The target is a bacterial Mth938-like domain-containing protein, possibly a single domain of a longer chain, and the binder is a nanobody of 121 residues. The site is a largely helical surface, together with the loops and strands beside it.

Target sequence: MRTFAVDFDGRIPVDSYGEGGFRVKGAVHAGPLGLVPEGVVAWAGLPDLTPFLERATAFDVLLVGAGSSMGPMPEGFAAARSAIEALGVGVEIMATPSACRTYNVLLGEGRRVAAALMPI

Starting nanobody: QVQLQESGGGLVQPGGSLRLSCAASGFTVSEDSMSWVRQAPGEGREWVSVITAEDDVAYYVDSVKGRFTIARDNVKNTLYLLMDSLKSDDTAVYYCAKRKGKVGPDRELYWGQGTQVTVSS

Structure prediction before any mutation:
């Protein structure tokens, strides 16, 4: 099923992913990518969720792209997830390709969404 | 029925201390992650501290690290926020909160009525 396209004006969809990075607004970002309503944020990757916790009142959903596989999450992730969820944010974990697609869909629907994306 | 009641706010001088209490009923404070959130006049909500249910891990916003401590008293079923070295920027209504659901898509929070903290010289 195709999602209905919505105006992205002022918002930052993911253009592409792969080869250890992401393309966003035509710029290439190597390594982990953090996206919040105000734009790209510096993020060291899992299990750290500090940039998202700091901004947790600005979005309702955090999508976590866990890379190419759904193996066990790193030590420390569960506590960080719980802290974000305690502030009323839904946390959804999936493979990075799915997270990028879901992020763009939710963004296009006008949802307040953030993404924590590990590269593949 | 979940209820949260904050108390312990008041007027203090800069550098002073307060202990906020959040009396809980309808659930056990040790079984859920809980938070303190504040709202200054004319501003949006700002989270202050979170304590997680299972690991009892505490998180703080950078502006209060080293000054504030979140704690639970399971005997009294009460959440505390111990505030030291208070600054004028800490002036706000303070709320405690918990999620309505334990997991899944339920993102709504239970809130208390709030307690006013005023730090002025």

Numbering runs sequentially along each chain and follows no antibody scheme. Every verdict on binding here comes from a computed assessment of a predicted structure, and nothing has been measured.

In the starting model, the nanobody lies across the target helix that carries A79, A83, A86 and L87. Its framework residue W47 and CDR2 residues V50, T52, V57 and Y59 cover this mostly nonpolar face and the neighboring target L53. CDR3 reaches target E85 and the turn after the helix, from G88 to G90. This design is the first incumbent, and each candidate is made from, and compared with, the incumbent of the moment.

## Candidate 1: R99->Y

With R99->Y in CDR3, the nanobody is predicted to bind more weakly. The arginine forms a salt bridge with target E85, hydrogen bonds to that residue's backbone, and rests against E85 and A86. Tyrosine cannot supply the positive charge, which may account for the loss, although the variant has no reliable placement from which to read new contacts. R99 stays.

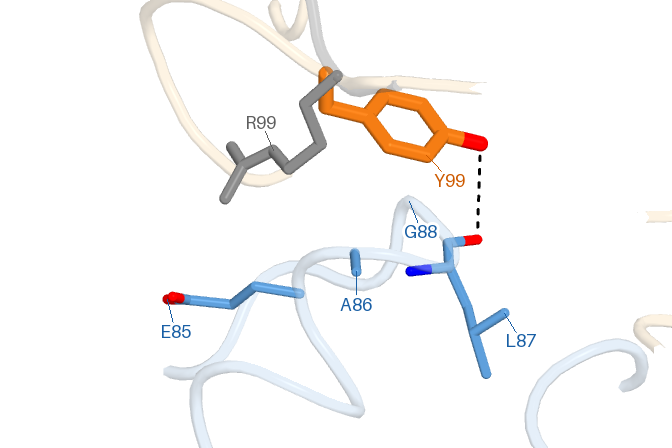
R99->Y beside target E85, A86, L87 and G88, with the old side chain in gray, the new one in orange and the target's residues in blue. Here and below, any dashes link polar atoms that lie close in one sampled model; only those that persist from model to model count as bonds in the text.

## Candidate 2: R107->N

The CDR3 replacement R107->N leaves predicted binding about the same. The arginine lies along target G88, V89 and G90, but also close to the like charge of target R111. Asparagine escapes that pairing and touches only G88. Elsewhere, binder V57 and Y59 lose contact with target A79, and Y59 loses its hydrogen bond to the A80 backbone. Relieved repulsion and lost contact may roughly cancel, and the incumbent stands.

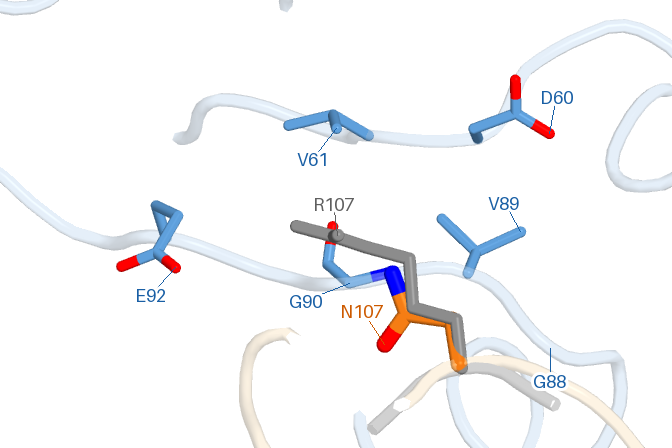
R107->N with the target's G88, V89 and G90, along with D60, V61 and E92.

## Candidate 3: R99->H

R99->H is predicted to bind far worse, and the model cannot settle on a position for this variant. Histidine is shorter than arginine and mostly uncharged at neutral pH, so it is unlikely to preserve the salt bridge to target E85. Both rings tried here fare worse, suggesting that the position needs arginine's reach and charge. The replacement is dropped.

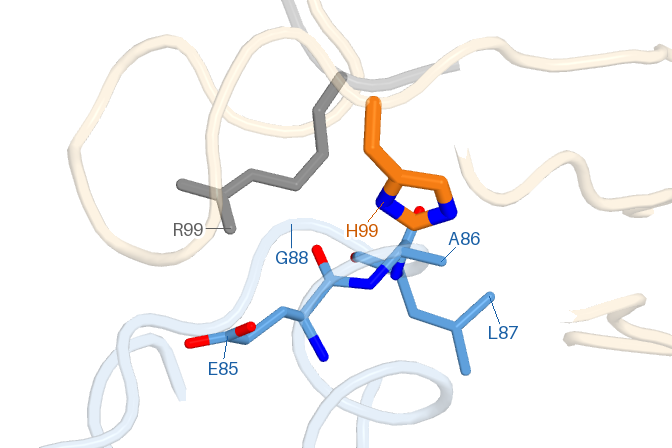
R99->H laid onto the earlier design's pose, near target E85, A86, L87 and G88.

## Candidate 4: V50->F

In CDR2, V50->F gives a candidate predicted to bind much more weakly. Valine fits against target A83 and L87, in the middle of the helical face. Phenylalanine is also hydrophobic but considerably larger, and my guess is that it holds the two surfaces apart. There is no dependable pose to confirm that, and V50 is kept.

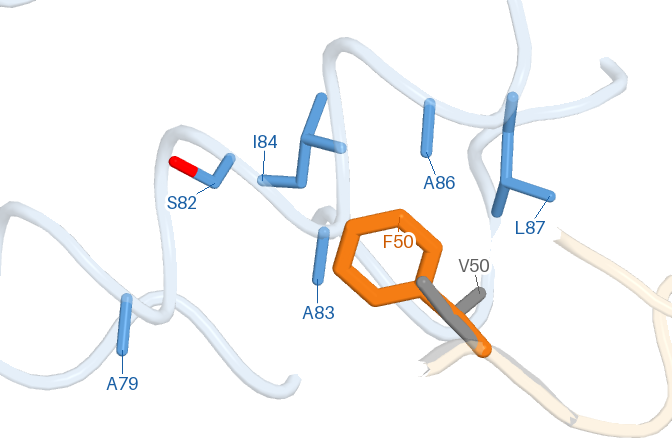
V50->F laid onto the earlier design's pose, against the target helix around A83, A86 and L87.

## Candidate 5: D106->G

Predicted binding is essentially unchanged by D106->G in CDR3. The aspartate has no consistent partner in this incumbent, and glycine only grazes target D60, G88, V89 and G90. Removing the side chain seems to cost little and offer little, so the starting design remains the incumbent.

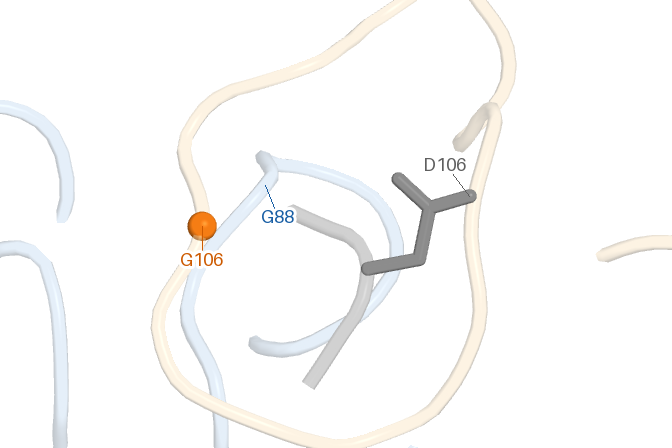
D106->G near target G88, with the old binder laid onto the new pose.

## Candidate 6: R107->W

With R107->W, the nanobody is predicted to bind more tightly. Where arginine ran along the turn near target R111, tryptophan lies against target E85 and G88, donates a hydrogen bond to E85, and pairs its backbone with that of G88. Other contacts appear too: binder K102 forms a salt bridge with target E92, binder P105 meets target V61, and binder T52 reaches target A79.

Asparagine also removed the positive charge, without a net benefit, so charge relief alone is an unlikely explanation. More probably the indole's broad surface and hydrogen bond help seat the loop. This candidate becomes the incumbent.

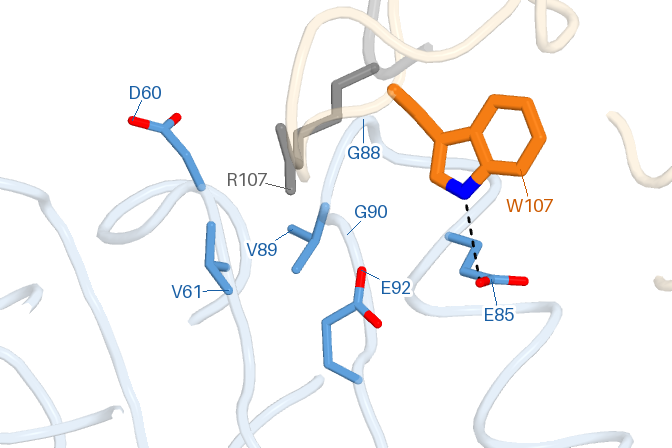
R107->W among target E85, G88, V89 and G90, with V61 and E92 also drawn.

## Candidate 7: L109->Y

L109->Y, near the end of CDR3, is predicted to bind far worse. Leucine sits against target L87 and G88, where the helix gives way to the turn. Tyrosine brings a longer, rigid side chain with a polar tip, which may not fit that nonpolar spot, though its placement is too uncertain to show a specific clash. The incumbent keeps L109.

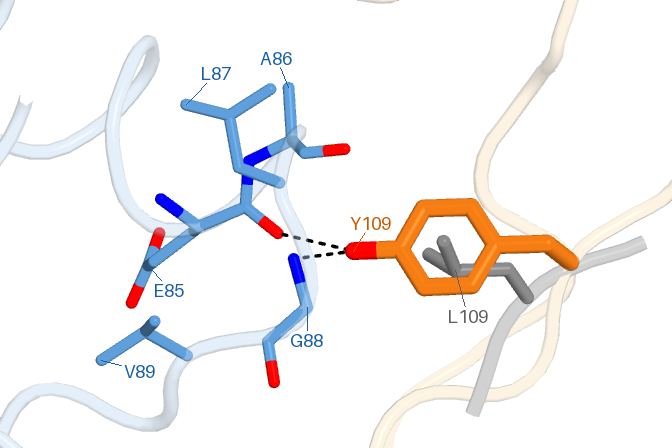
L109->Y next to the target stretch from E85 to V89.

## Candidate 8: Y59->A

The CDR2 replacement Y59->A sharply weakens predicted binding. Tyrosine does two jobs here, covering target L53, A79 and A83 while hydrogen bonding to the backbone of A80. A methyl group could hardly do either, and the variant finds no convincing pose. It is not carried forward.

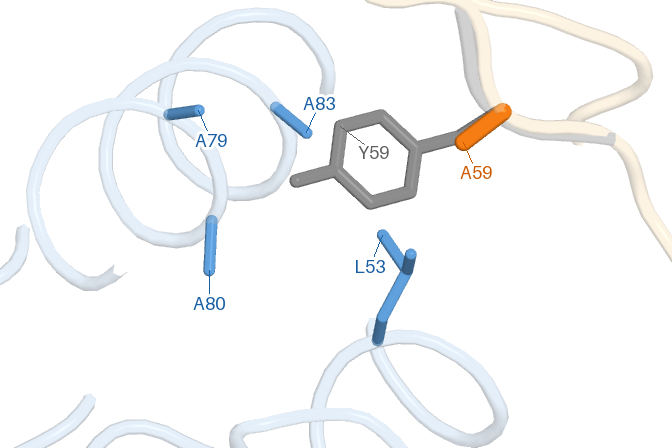
Y59->A laid onto the earlier design's pose, with target L53, A79, A80 and A83.

## Candidate 9: Y59->P

A nanobody carrying Y59->P is predicted to bind much more weakly. Proline has neither the reach to span target L53, A79 and A83 nor a donor for the A80 backbone, and it may also distort the binder's own strand. With the complex so poorly defined, those effects cannot be separated. Tyrosine stays.

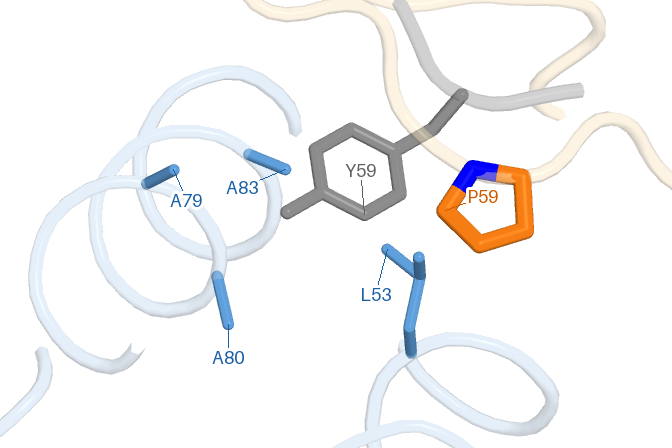
Y59->P superimposed on the earlier design's pose, facing target L53, A79, A80 and A83.

## Candidate 10: Y59->Q

Y59->Q is predicted to bind far worse, again with no trustworthy pose. Glutamine can donate a hydrogen bond, but it lacks the broad ring that tyrosine lays over target L53, A79 and A83. Taken with alanine and proline, this suggests that the position depends on an aromatic surface, perhaps with the hydroxyl it holds in place. The incumbent is unchanged.

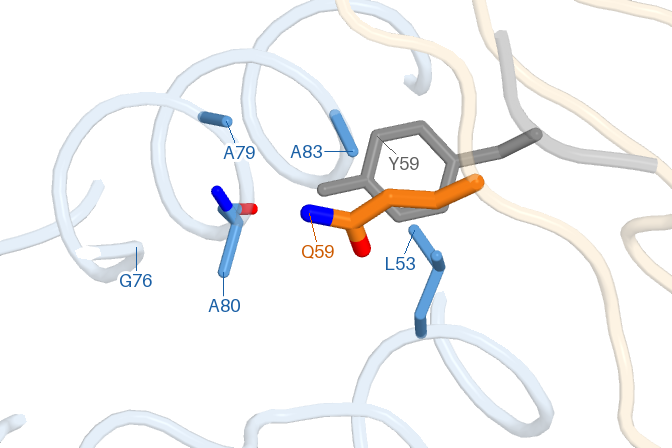
Y59->Q with target L53, G76, A79, A80 and A83.

## Candidate 11: S33->R

In CDR1, S33->R produces a large drop in predicted binding. The incumbent's serine only brushes target S82 and A86, so there is little contact to lose. The likelier trouble is fitting a long, charged side chain so close to the helix, although the variant cannot be placed well enough to tell. A light contact need not mean spare room, and S33 is retained.

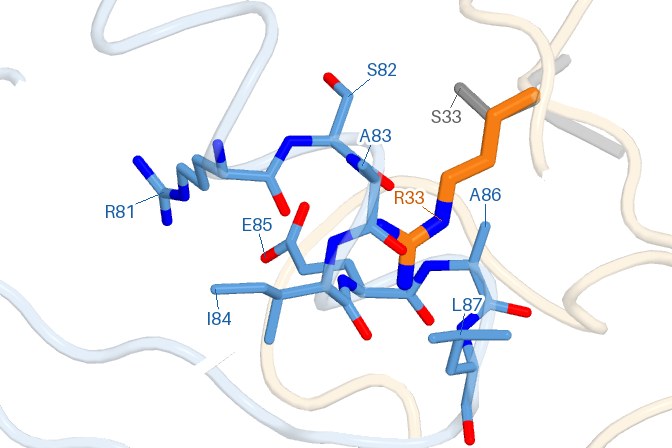
S33->R laid onto the earlier design's pose, alongside the target helix from R81 to L87.

## Candidate 12: D106->T

D106->T is predicted to bind better. In the incumbent that carries W107, the aspartate has a mixed environment, with a salt bridge to target R111 but a like charge nearby in target D60. Threonine gives up the bridge and rests against D60, so losing the repulsion appears to be worth more than the lost attraction.

Glycine also removed this charge, without benefit, but it had no side chain to offer and was tried when D106 had no steady contacts. T106 joins W107 in the new incumbent.

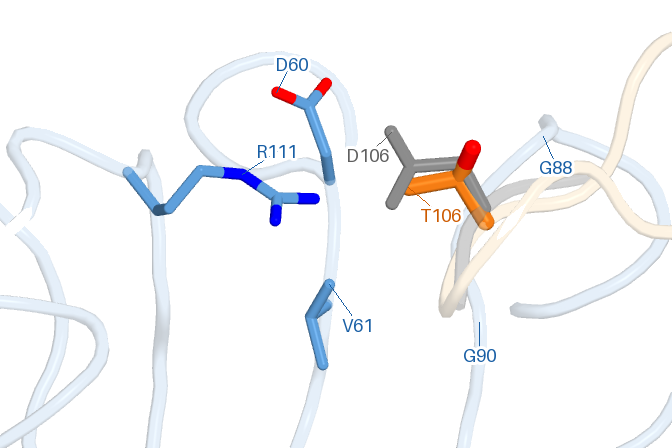
D106->T with target D60 and R111, as well as V61, G88 and G90.

## Candidate 13: P105->L

Next door in CDR3, P105->L yields a candidate predicted to bind more tightly. Proline touches target V61 and R111. Leucine keeps V61, leaves R111, and reaches target E92 and L106. Its branched side chain probably covers the nonpolar patch formed by target V61 and L106 more fully, and freeing the backbone from proline's ring could contribute as well. The incumbent now carries L105, T106 and W107.

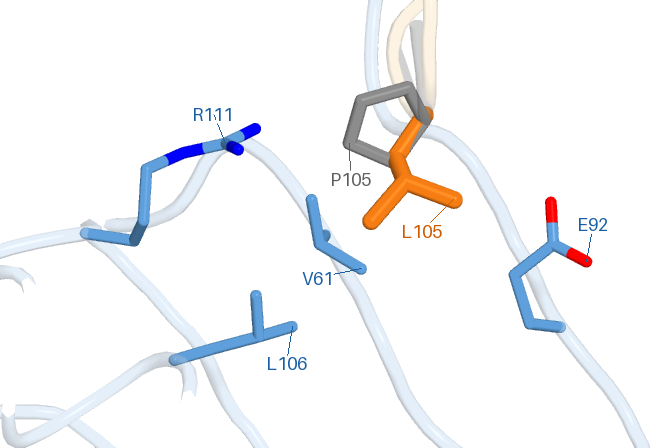
P105->L among target V61, E92, L106 and R111.

## Candidate 14: M34->L

M34->L in CDR1 makes no appreciable difference to predicted binding. Neither residue keeps up a contact with the target. This position usually points into a nanobody's core, where one hydrophobic side chain can often stand in for another. The incumbent keeps its methionine.

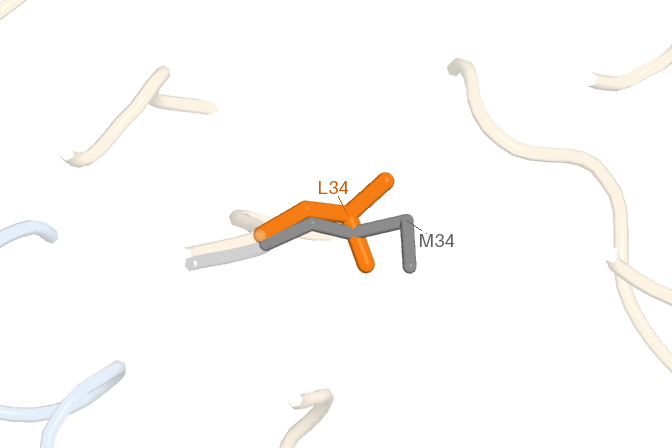
M34->L, with no target residue close enough to be drawn.

## Candidate 15: D32->S

With D32->S, also in CDR1, the nanobody is predicted to bind about as well as before. Neither aspartate nor serine engages the target consistently, so the change of charge presumably has little to act on. The replacement is not adopted.

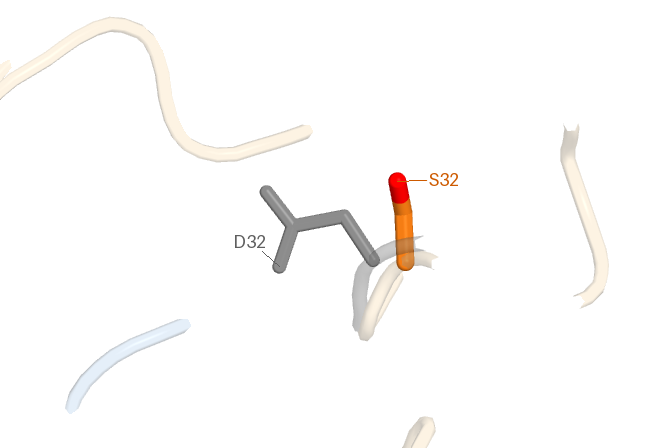
D32->S on the binder, with the target too distant to appear.

## Candidate 16: W107->D

W107->D is predicted to bind much more weakly. Aspartate touches target G88 and V89, but loses tryptophan's hydrogen bonds to E85 and G88 and puts a negative charge beside E85. Binder K102 gains a hydrogen bond to the backbone of target V91, while coming close to the like charge of target R81. In CDR2, T52 and Y59 lose target A79, and Y59 loses its bond to the A80 backbone.

Repulsion and the missing ring together seem to unsettle the interface well beyond the replaced residue. W107 stays.

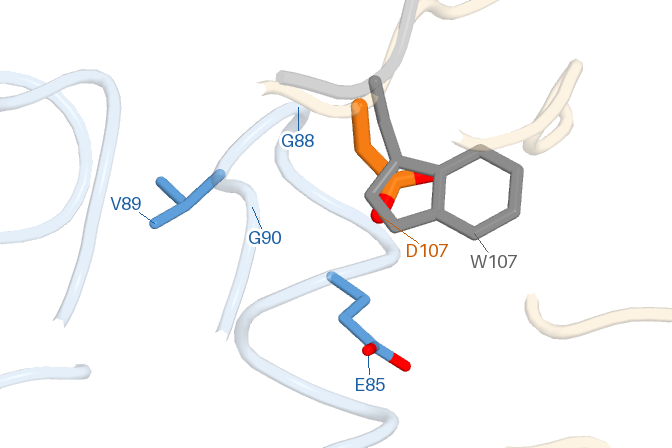
W107->D beside target E85, G88, V89 and G90.

## Candidate 17: L105->K

The replacement L105->K is predicted to bind worse. Lysine still reaches target V61 and L106, but the contact with E92 is lost, and no salt bridge takes its place despite the opposite charges. The patch seems to suit a branched hydrocarbon better than a flexible chain with a charged tip. Leucine is kept.

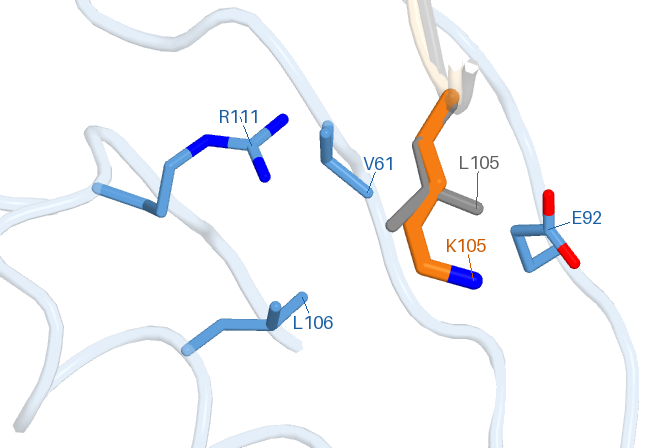
L105->K with target V61, E92, L106 and R111.

## The resulting design

The best design is candidate 13, which combines R107->W, D106->T and P105->L at consecutive CDR3 positions. It is predicted to bind far better than the starting nanobody, although confidence in its modelled interface is only moderate.

Final nanobody: QVQLQESGGGLVQPGGSLRLSCAASGFTVSEDSMSWVRQAPGEGREWVSVITAEDDVAYYVDSVKGRFTIARDNVKNTLYLLMDSLKSDDTAVYYCAKRKGKVGLTWELYWGQGTQVTVSS

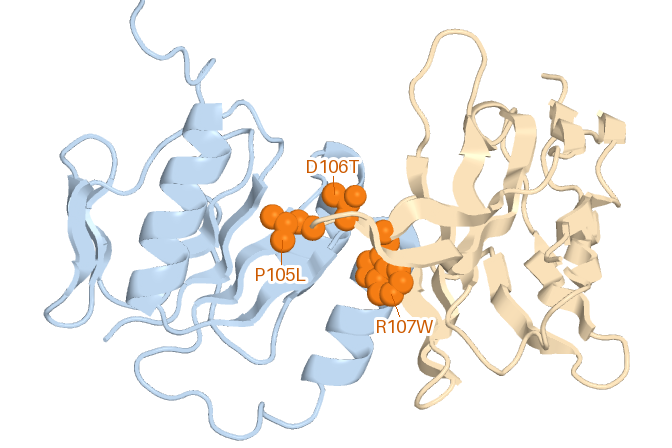
The whole final complex, with the target in pale blue, the binder in pale orange and the side chains that differ from the start as orange spheres.

## What this target wants from a binder

On the target helix, the predictions favor a close, mostly nonpolar fit. That means a compact V50 against target A83 and L87, leucine at binder position 109 against L87 and G88, and tyrosine at 59 to cover L53, A79 and A83 and bond to the A80 backbone. Binder W47, T52 and V57 extend this surface, and binder E54 hydrogen bonds to target S82, but none of these was varied.

In CDR3, they favor a long, positive R99 and a hydrogen-bonding aromatic W107 around target E85, a small neutral threonine at 106 beside target D60, and a hydrophobic leucine at 105 over target V61 and L106. Binder K102 adds a modelled salt bridge to target E92, whose own contribution is untested.

The predictions argue against larger side chains at binder positions 33, 50 and 109, and against giving up Y59 or R99. They also disfavor an acid at 107 or, once W107 is present, at 106, and lysine on the nonpolar patch under 105. The replacements at 32 and 34, away from the target, offer no predicted gain.